The starting design is a 116-residue nanobody set against the bacterial nucleoid-associated protein IPK74_07910. Residues are numbered sequentially along each chain, without an antibody numbering scheme. All structures and outcomes described here come from computation, and none has been measured by experiment.

Target: MPDIDLAELMRQAQQMQETMTMLQRALEQVTVEGSSGAGMVKVKATGGQRIVGIEIDPAALQEDRDMVQDLIVAAVNNALDRAREVAQERMSSMMPPGMLPPGMIPGL

Starting nanobody: QVQLVESGGGLVRTGGSLRLSCAASGSGLGFLNFKWYRQAPGLQREWIATIFFPGSTKYASSVEGRFTGSRENEETVYLYLNNLEPEDTAVYYCEVRDFVTGEAYWGQGTQVTVSS

Here is the predicted structure of the unmutated complex.
Amino acid sequence: MPDIDLAELMRQAQQMQETMTMLQRALEQVTVEGSSGAGMVKVKATGGQRIVGIEIDPAALQEDRDMVQDLIVAAVNNALDRAREVAQERMSSMMPPGMLPPGMIPGL
Amino acid sequence: QVQLVESGGGLVRTGGSLRLSCAASGSGLGFLNFKWYRQAPGLQREWIATIFFPGSTKYASSVEGRFTGSRENEETVYLYLNNLEPEDTAVYYCEVRDFVTGEAYWGQGTQVTVSS
């Protein structure tokens, strides 16, 4: 049977932790777009679940305030959902089978 | 942008061995998983091995036990082909994906020919 020493296991765990930290930082550079109202509101989000831009078609601003607010909420949620999906795909592609954390990317 | 160059292919007799290499250059090279594929004439490209960062490996069942992958560093991996058979004749490719964009990059391939 192979001999596994504690120092080597700890070094491997440290390397994995460093890799995960670096990949999580790299997710901030991943961007996606969500939208609502057939593109009247578009929202950009990062793989780290941050909103970085909102574009509103002037036609959307002709609706009443409640409608515009609903369109914005829908676009934000769509963008954040897409960001989570892309982040999960990118993280899962980097990990050996069985190394993928349960629950994938937390709702950061 | 990542560029990949495979090398080490050649002509060997049945039972012989070769070492293939894949070298990456360009930006974004810190976390590359290298995948090895091969394509025999008239067949679809077949995945054969993955060398994960920092160095663990996984193999297709068709080559497990005969092929061994290893990582020299962040930019270079090897695939050791042992006990080669004529059925291993193919162009061998490596692939990496950019983590941020999801884009795949492929090398030009290196030819391996196994004669009886």
């Amino acid at each position: 049977m192979p001999d596994i020493d504690l120092a080597e296991l700890m070094r491997q765990a440290q390397q994995m932790q460093e890799t995960m930290t670096m990949l999580q930082r790299a997710l901030e550079q991943v961007t996606v777009e969500g939208s609502s109202g057939a593109g009247m509101v578009k929202v950009k989000a990062t793989g780290g679940q941050r909103i970085v831009g909102i574009e509103i078609d002037p036609a959307a601003l002709q609706e009443d305030r409640d409608m515009v607010q609903d369109l914005i909420v829908a676009a934000v949620n769509n963008a954040l959902d897409r960001a989570r999906e892309v982040a999960q795909e990118r993280m899962s592609s980097m990990m050996p089978p069985g190394m993928l954390p349960p629950g994938m990317i937390p709702g950061l | 942008q990542v560029q990949l160059v495979e090398s080490g292919g050649g002509l060997v007799r049945t039972g012989g061995s070769l070492r293939l290499s894949c070298a990456a250059s360009g930006s974004g090279l810190g976390f590359l998983n290298f995948k090895w594929y091969r394509q025999a004439p008239g067949l679809q490209r077949e995945w054969i091995a993955t060398i994960f960062f920092p160095g663990s490996t996984k193999y297709a069942s068709s080559v497990e036990g005969r092929f061994t992958g290893s990582r020299e560093n962040e930019e270079t991996v090897y695939l050791y082909l042992n006990n080669l058979e004529p059925e291993d004749t193919a162009v061998y490719y490596c692939e990496v994906r950019d983590f941020v964009t999801g884009e795949a990059y492929w090398g030009q391939g290196t030819q391996v020919t196994v004669s009886s």

The nanobody sits on two helical stretches of the target and an adjoining loop, a surface rich in methionine. In its CDR1, Phe31 lies against target Met22 and Leu23, while Asn33 hydrogen-bonds to the backbone of target Ser93 and Met94. In CDR2, Phe52 rests on target Met95 and Pro96, Phe53 on Thr19, and Pro54 on Gln15. In CDR3, Phe99 lies between the helices, Val100 meets target Gln29 and Val30, and binder residues 99 to 101 make backbone hydrogen bonds with target Arg90.

Each candidate carries one replacement and is compared with the parent, the best design up to that point.

## Candidate 1: Phe99Gln

The replacement under evaluation is Phe99Gln, and the resulting nanobody is predicted to bind far more loosely than the parent. The original CDR3 ring nestles among target Leu23, Ala26, Leu27, Arg90, Met91 and Met94. With glutamine, the complex cannot be modelled with confidence, so no new contacts can be described. A polar amide is probably a poor substitute for a broad hydrocarbon face in these largely nonpolar surroundings.

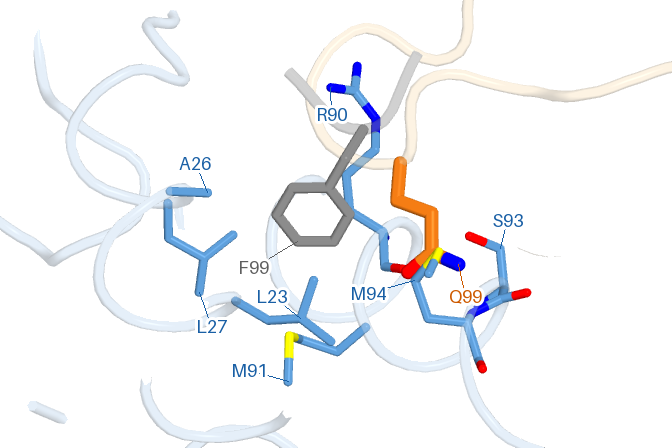
Phe99Gln laid onto the parent's pose near target Leu23, Leu27, Arg90 and Met94, with the old side chain gray, the new one orange and target residues blue. Only one of the repeated predictions is pictured each time, with dashes for its possible hydrogen bonds; the text counts only contacts that most of the models share.

## Candidate 2: Phe99Tyr

By the computed result, Phe99Tyr is a large loss for binding. Tyrosine keeps the ring and adds only a hydroxyl, yet it too leaves the nanobody without a reliable placement. Aromatic character alone is evidently not enough. The site may lack room for the extra oxygen, or may bury it without a hydrogen-bond partner.

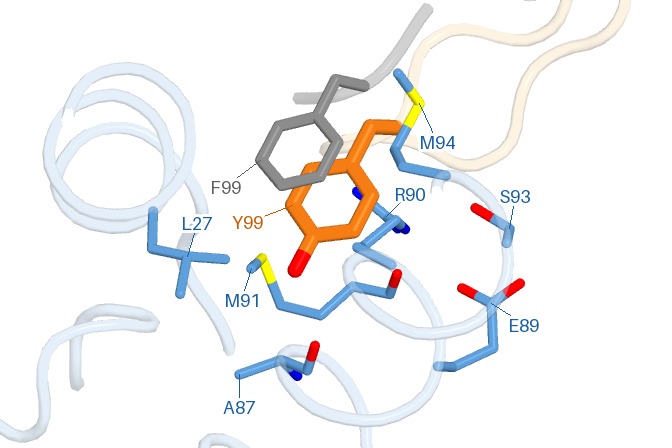
Phe99Tyr laid onto the parent's pose, with target Leu27, Ala87, Arg90, Met91 and Met94.

## Candidate 3: Pro54Met

Introduced into CDR2, Pro54Met improves the predicted affinity. Proline lies against target Gln15, whereas methionine reaches Met16, and the neighboring binder residue Phe53 picks up a contact with target Met95. A long, flexible, nonpolar side chain is a natural partner for another methionine, which may explain the gain, although removing proline could also relax the loop. This candidate becomes the parent.

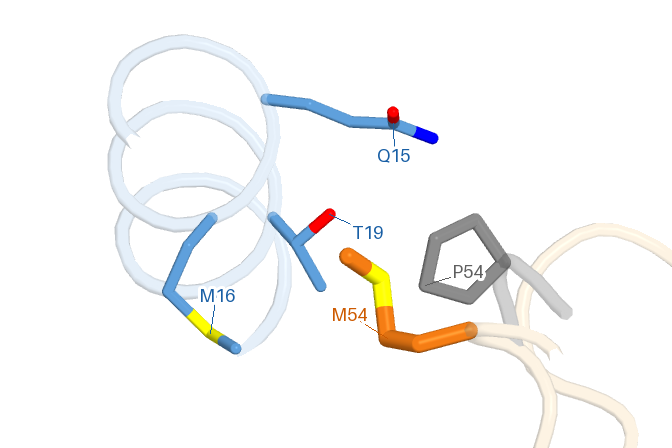
Pro54Met beside target Gln15, Met16 and Thr19.

## Candidate 4: Phe99Glu

Here Phe99Glu is evaluated, and it gives a much looser binder than the parent in the prediction. No dependable model of the complex emerges. Target Arg90 might look like a salt-bridge partner, but the rest of the site around the phenylalanine is hydrophobic. Losing the ring and stripping water from a carboxylate probably cost more than such a pairing could return.

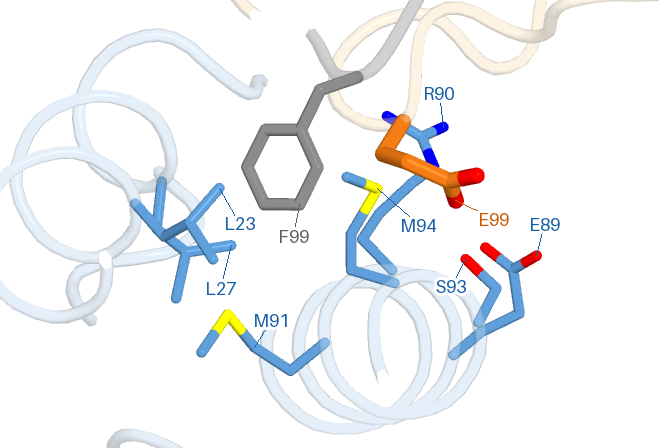
Phe99Glu laid onto the parent's pose among target Leu23, Leu27, Glu89, Arg90 and Met94.

## Candidate 5: Lys58Met

As modelled, Lys58Met counts as a gain for binding. The CDR2 lysine only grazes target Pro97, while methionine settles against both Pro96 and Pro97. Proline rings offer nonpolar surface and no charge, so an uncharged chain of similar reach plausibly suits them better.

Elsewhere, binder Met54 adds a contact with target Thr19, Phe53 loses its contact with target Met95, and Asn33 gives up its hydrogen bond to the target's Met94 backbone. The candidate becomes the parent, carrying both Met54 and Met58.

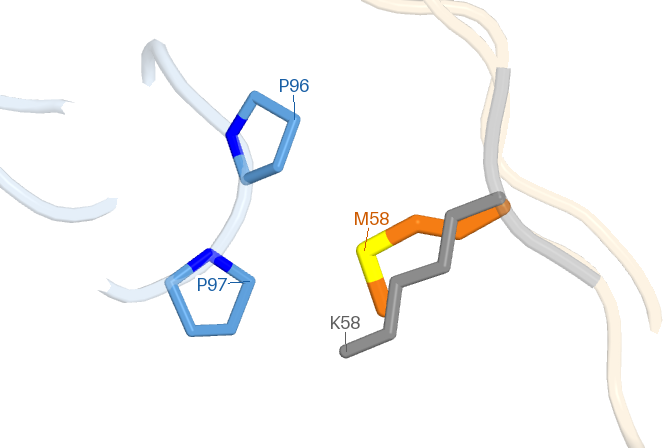
Lys58Met beside target Pro96 and Pro97.

## Candidate 6: Arg97Leu

Placed in CDR3, Arg97Leu compromises the expected affinity. Neither arginine nor leucine touches the target consistently, so direct contacts do not explain the result. Binder Met58 does lose its hold on target Pro96, which suggests an indirect effect, perhaps through the shape of the binding loops. Arg97 is retained.

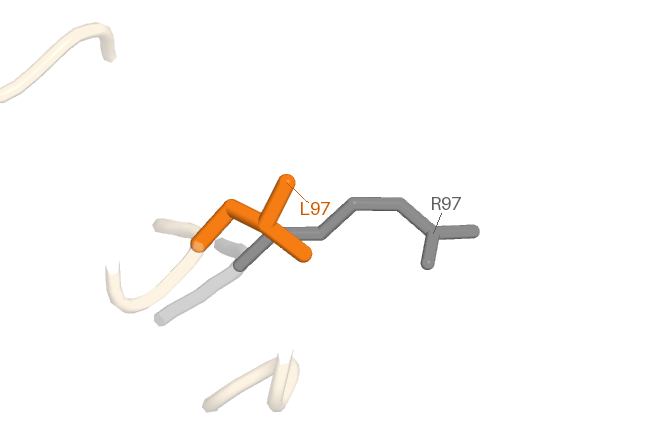
Arg97Leu, with no target residue close enough to be drawn.

## Candidate 7: Phe99Pro

With Phe99Pro under evaluation, the nanobody is computed to bind far more weakly than the parent. Its position on the target is again uncertain. Proline is nonpolar, but it is probably too short to fill the space between the target's helices. It also constrains the backbone just where the parent hydrogen-bonds to target Arg90.

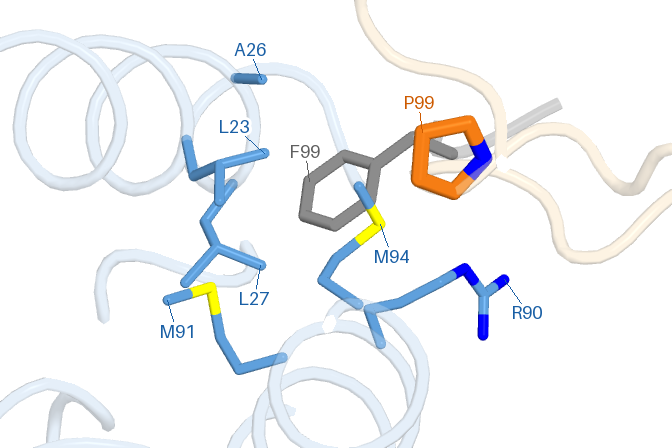
Phe99Pro laid onto the parent's pose, with target Leu23, Ala26, Leu27, Arg90, Met91 and Met94.

## Candidate 8: Phe52Tyr

On the prediction, Phe52Tyr makes little difference to binding. In the current parent, this CDR2 ring covers target Met94, Met95 and Pro96, and tyrosine covers the same residues. The hydroxyl that is so costly at binder position 99 appears to be accommodated here, perhaps because it can point toward solvent. With no clear advantage to the replacement, the parent keeps Phe52.

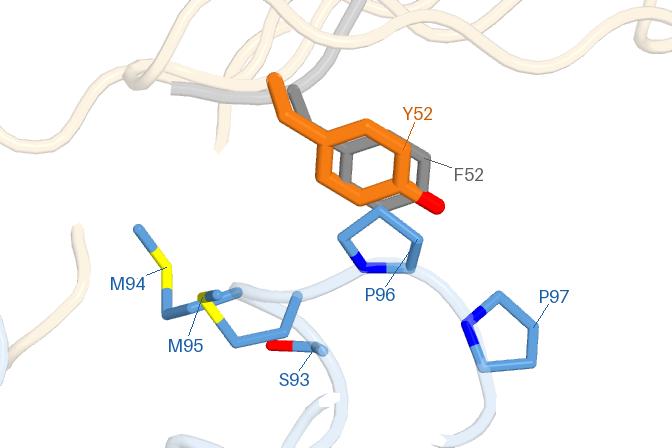
Phe52Tyr alongside the target segment from Ser93 to Pro97.

## Candidate 9: Thr101Asp

Brought into CDR3, Thr101Asp lowers the modelled affinity. Threonine makes a backbone hydrogen bond with target Arg90, whereas aspartate only brushes that residue and forms no evident salt bridge. Packing also thins elsewhere: binder Val100 loses target Val30, Met54 loses Thr19, and Met58 loses Pro96. Binder Asn33 regains its bond to the target's Met94 backbone, but this does not make up the deficit. The replacement seems to shift how the nanobody is seated, and it is not kept.

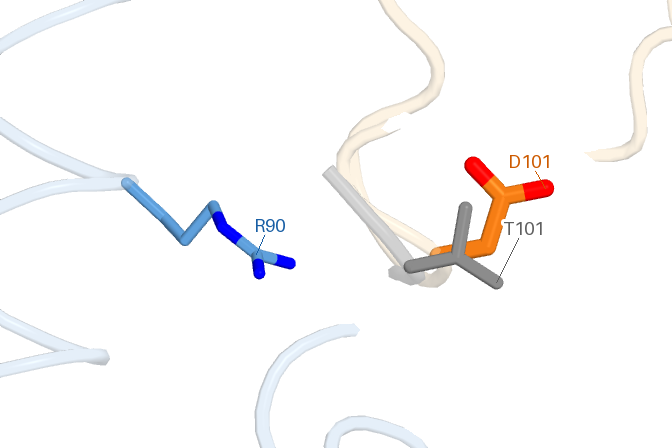
Thr101Asp beside target Arg90.

## Candidate 10: Phe52Glu

The replacement examined is Phe52Glu, and the resulting binder is predicted to be far looser than the parent. Glutamate keeps the contact with target Pro96 but loses those with Met94 and Met95, and binder Met58 slips off Pro96. Since tyrosine is tolerated here, the position appears to need a broad ring face, which a narrow, charged side chain cannot offer the target's methionines.

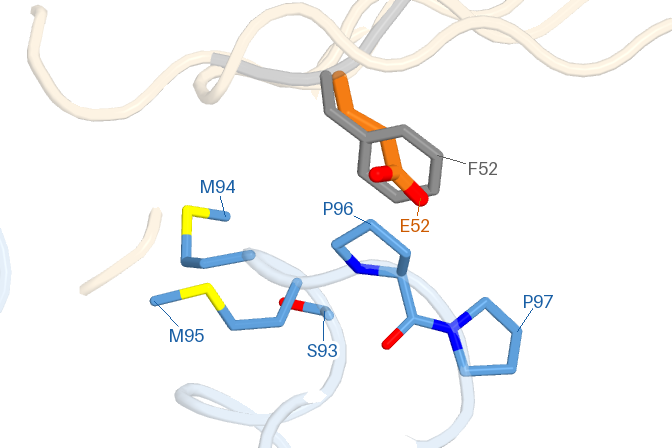
Phe52Glu with target Ser93, Met94, Met95, Pro96 and Pro97.

## Candidate 11: Met54Pro

Judged by the computation, Met54Pro is a loss for binding. It restores the starting residue, trading contacts with target Met16 and Thr19 for the original one with Gln15. Binder Phe53 also loses a contact with target Met94, and Met58 one with Pro96, while the hydrogen bond from Asn33 to the target's Met94 backbone returns. The reversal shows that the predicted preference for Met54 holds with Met58 present, and methionine stays.

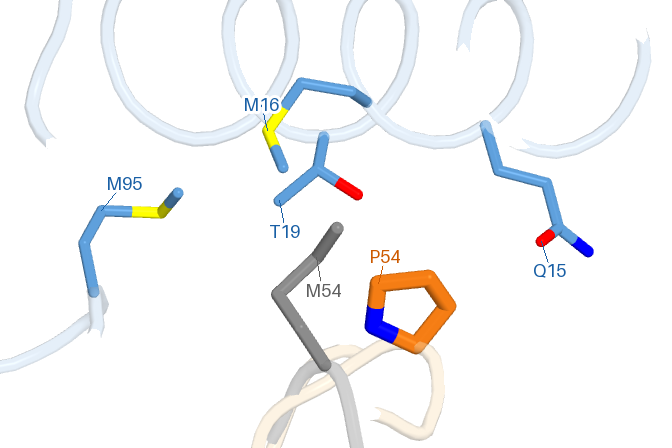
Met54Pro near target Gln15, Met16, Thr19 and Met95.

## Candidate 12: Met54Tyr

Introduced at the same position, Met54Tyr reduces the predicted affinity. Tyrosine still touches target Met16, but it leaves Thr19 and meets Met95 and Pro96 instead. Reaching additional target residues therefore does not guarantee a better interface. Methionine may conform to the helix surface around target Met16 and Thr19 in a way that neither a rigid aromatic ring nor a compact proline can. The parent is unchanged.

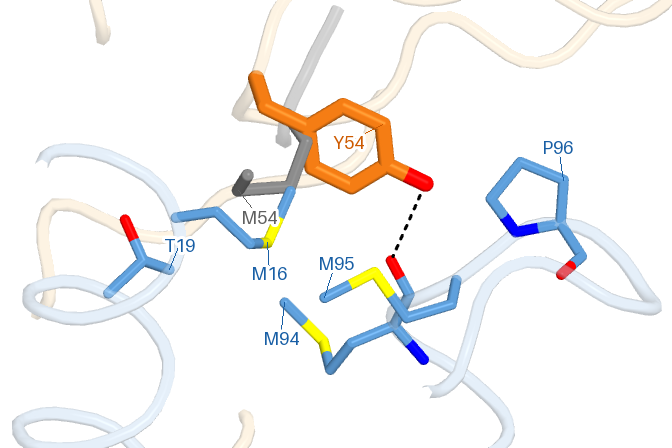
Met54Tyr with target Met16, Thr19, Met94, Met95 and Pro96.

## Candidate 13: Phe99Gln

Phe99Gln is now evaluated in the parent bearing Met54 and Met58, and the result is computed to be a far looser binder. As in the first candidate, exchanging the ring for an amide leaves no trustworthy arrangement of the complex. The added packing in CDR2 apparently cannot stand in for what Phe99 supplies between the target's helices.

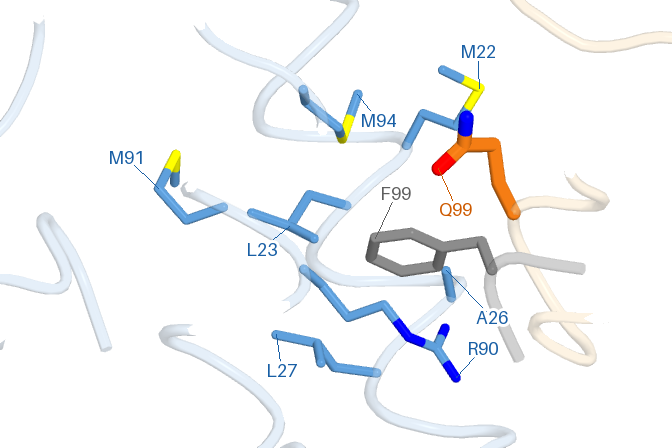
Phe99Gln with target Met22, Leu23, Ala26, Leu27, Arg90, Met91 and Met94.

## Candidate 14: Phe53His

As far as the prediction goes, Phe53His is close to neutral for binding. The CDR2 phenylalanine rests on target Thr19 and Met94, and histidine touches both only lightly. A smaller, more polar ring seems to suffice, which suggests that close packing matters less here than at binder position 52. The parent keeps Phe53.

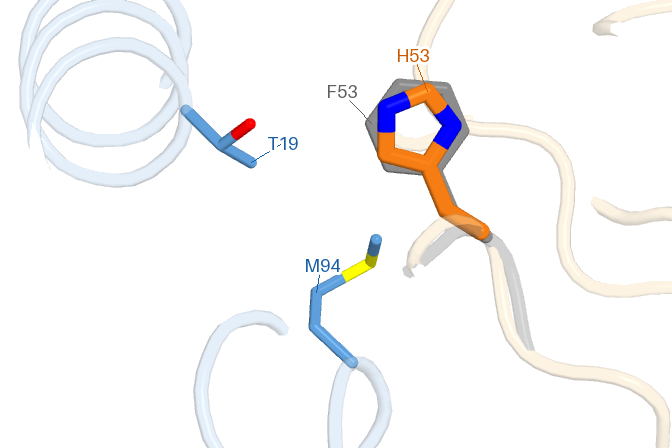
Phe53His near target Thr19 and Met94.

## Candidate 15: Phe53Asn

Built into the nanobody, Phe53Asn weakens the expected affinity. Asparagine retains only a glancing contact with target Thr19 and none with Met94. Binder Asn33 recovers its bond to the target's Met94 backbone, again without rescuing the candidate. Taken with the histidine result, this suggests that position 53 accepts some polarity but needs a ring, or comparable bulk, to span both target residues. Phe53 stays.

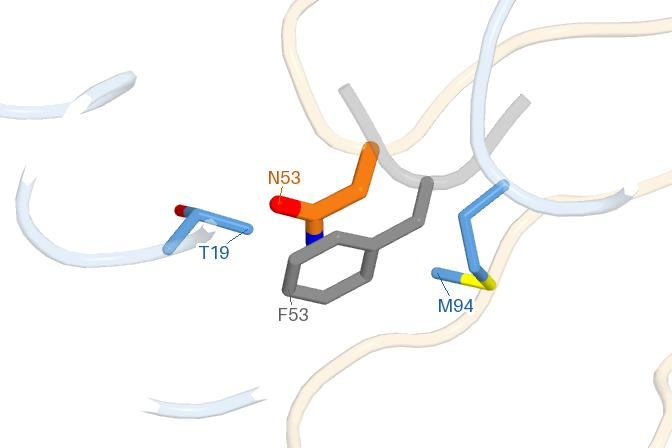
Phe53Asn near target Thr19 and Met94.

## Candidate 16: Ser56Phe

It is Ser56Phe that is evaluated here, and the resulting nanobody is predicted to bind more tightly than the parent. The small CDR2 serine just skims target Pro96. Phenylalanine spreads across Met16, Met95, Pro96 and Met99, linking a target helix with the loop, and binder Met54 gains a contact with target Met20. The ring probably covers hydrophobic surface that serine leaves unused. This replacement is carried forward.

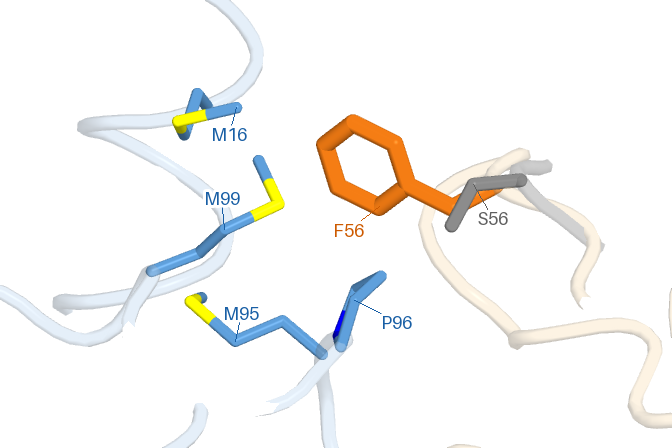
Ser56Phe with target Met16, Met95, Pro96 and Met99.

## The resulting design and its target

The best design is Pro54Met + Ser56Phe + Lys58Met, with all three replacements in CDR2. Its interface is modelled with confidence, and it is predicted to bind far better than the starting nanobody.

Final nanobody: QVQLVESGGGLVRTGGSLRLSCAASGSGLGFLNFKWYRQAPGLQREWIATIFFMGFTMYASSVEGRFTGSRENEETVYLYLNNLEPEDTAVYYCEVRDFVTGEAYWGQGTQVTVSS

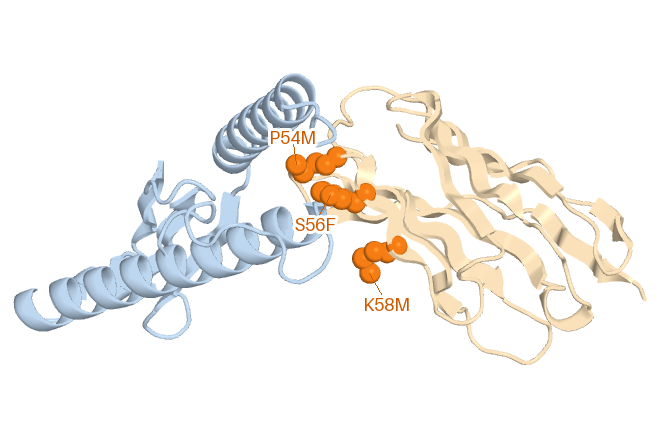
The whole final complex, with the target pale blue, the binder pale orange and the side chains that differ from the start as orange spheres.

The predictions favor a binder that covers this target's methionines, leucines and prolines with well-fitted nonpolar side chains. Binder position 99 is the most demanding of those tested: it calls for phenylalanine against target Leu23, Ala26, Leu27 and Met94, and glutamine, glutamate, proline and even tyrosine are strongly disfavored. Beside it, Thr101 is preferred to aspartate, keeping a backbone hydrogen bond with target Arg90. Binder Arg97 is worth retaining despite its lack of steady contact. Binder Phe31, Asn33 and Val100 also meet the target, but their preferences are untested.

In CDR2, the predictions favor phenylalanine or tyrosine at 52, phenylalanine or histidine at 53, and flexible methionine at 54 against target Met16, Thr19 and Met20. They favor phenylalanine at 56, between the target's helix and loop, and methionine at 58 on target Pro96 and Pro97. The choices to avoid are charged side chains on these nonpolar patches, a small amide at 53, proline or tyrosine at 54, and an acid placed merely because target Arg90 is nearby.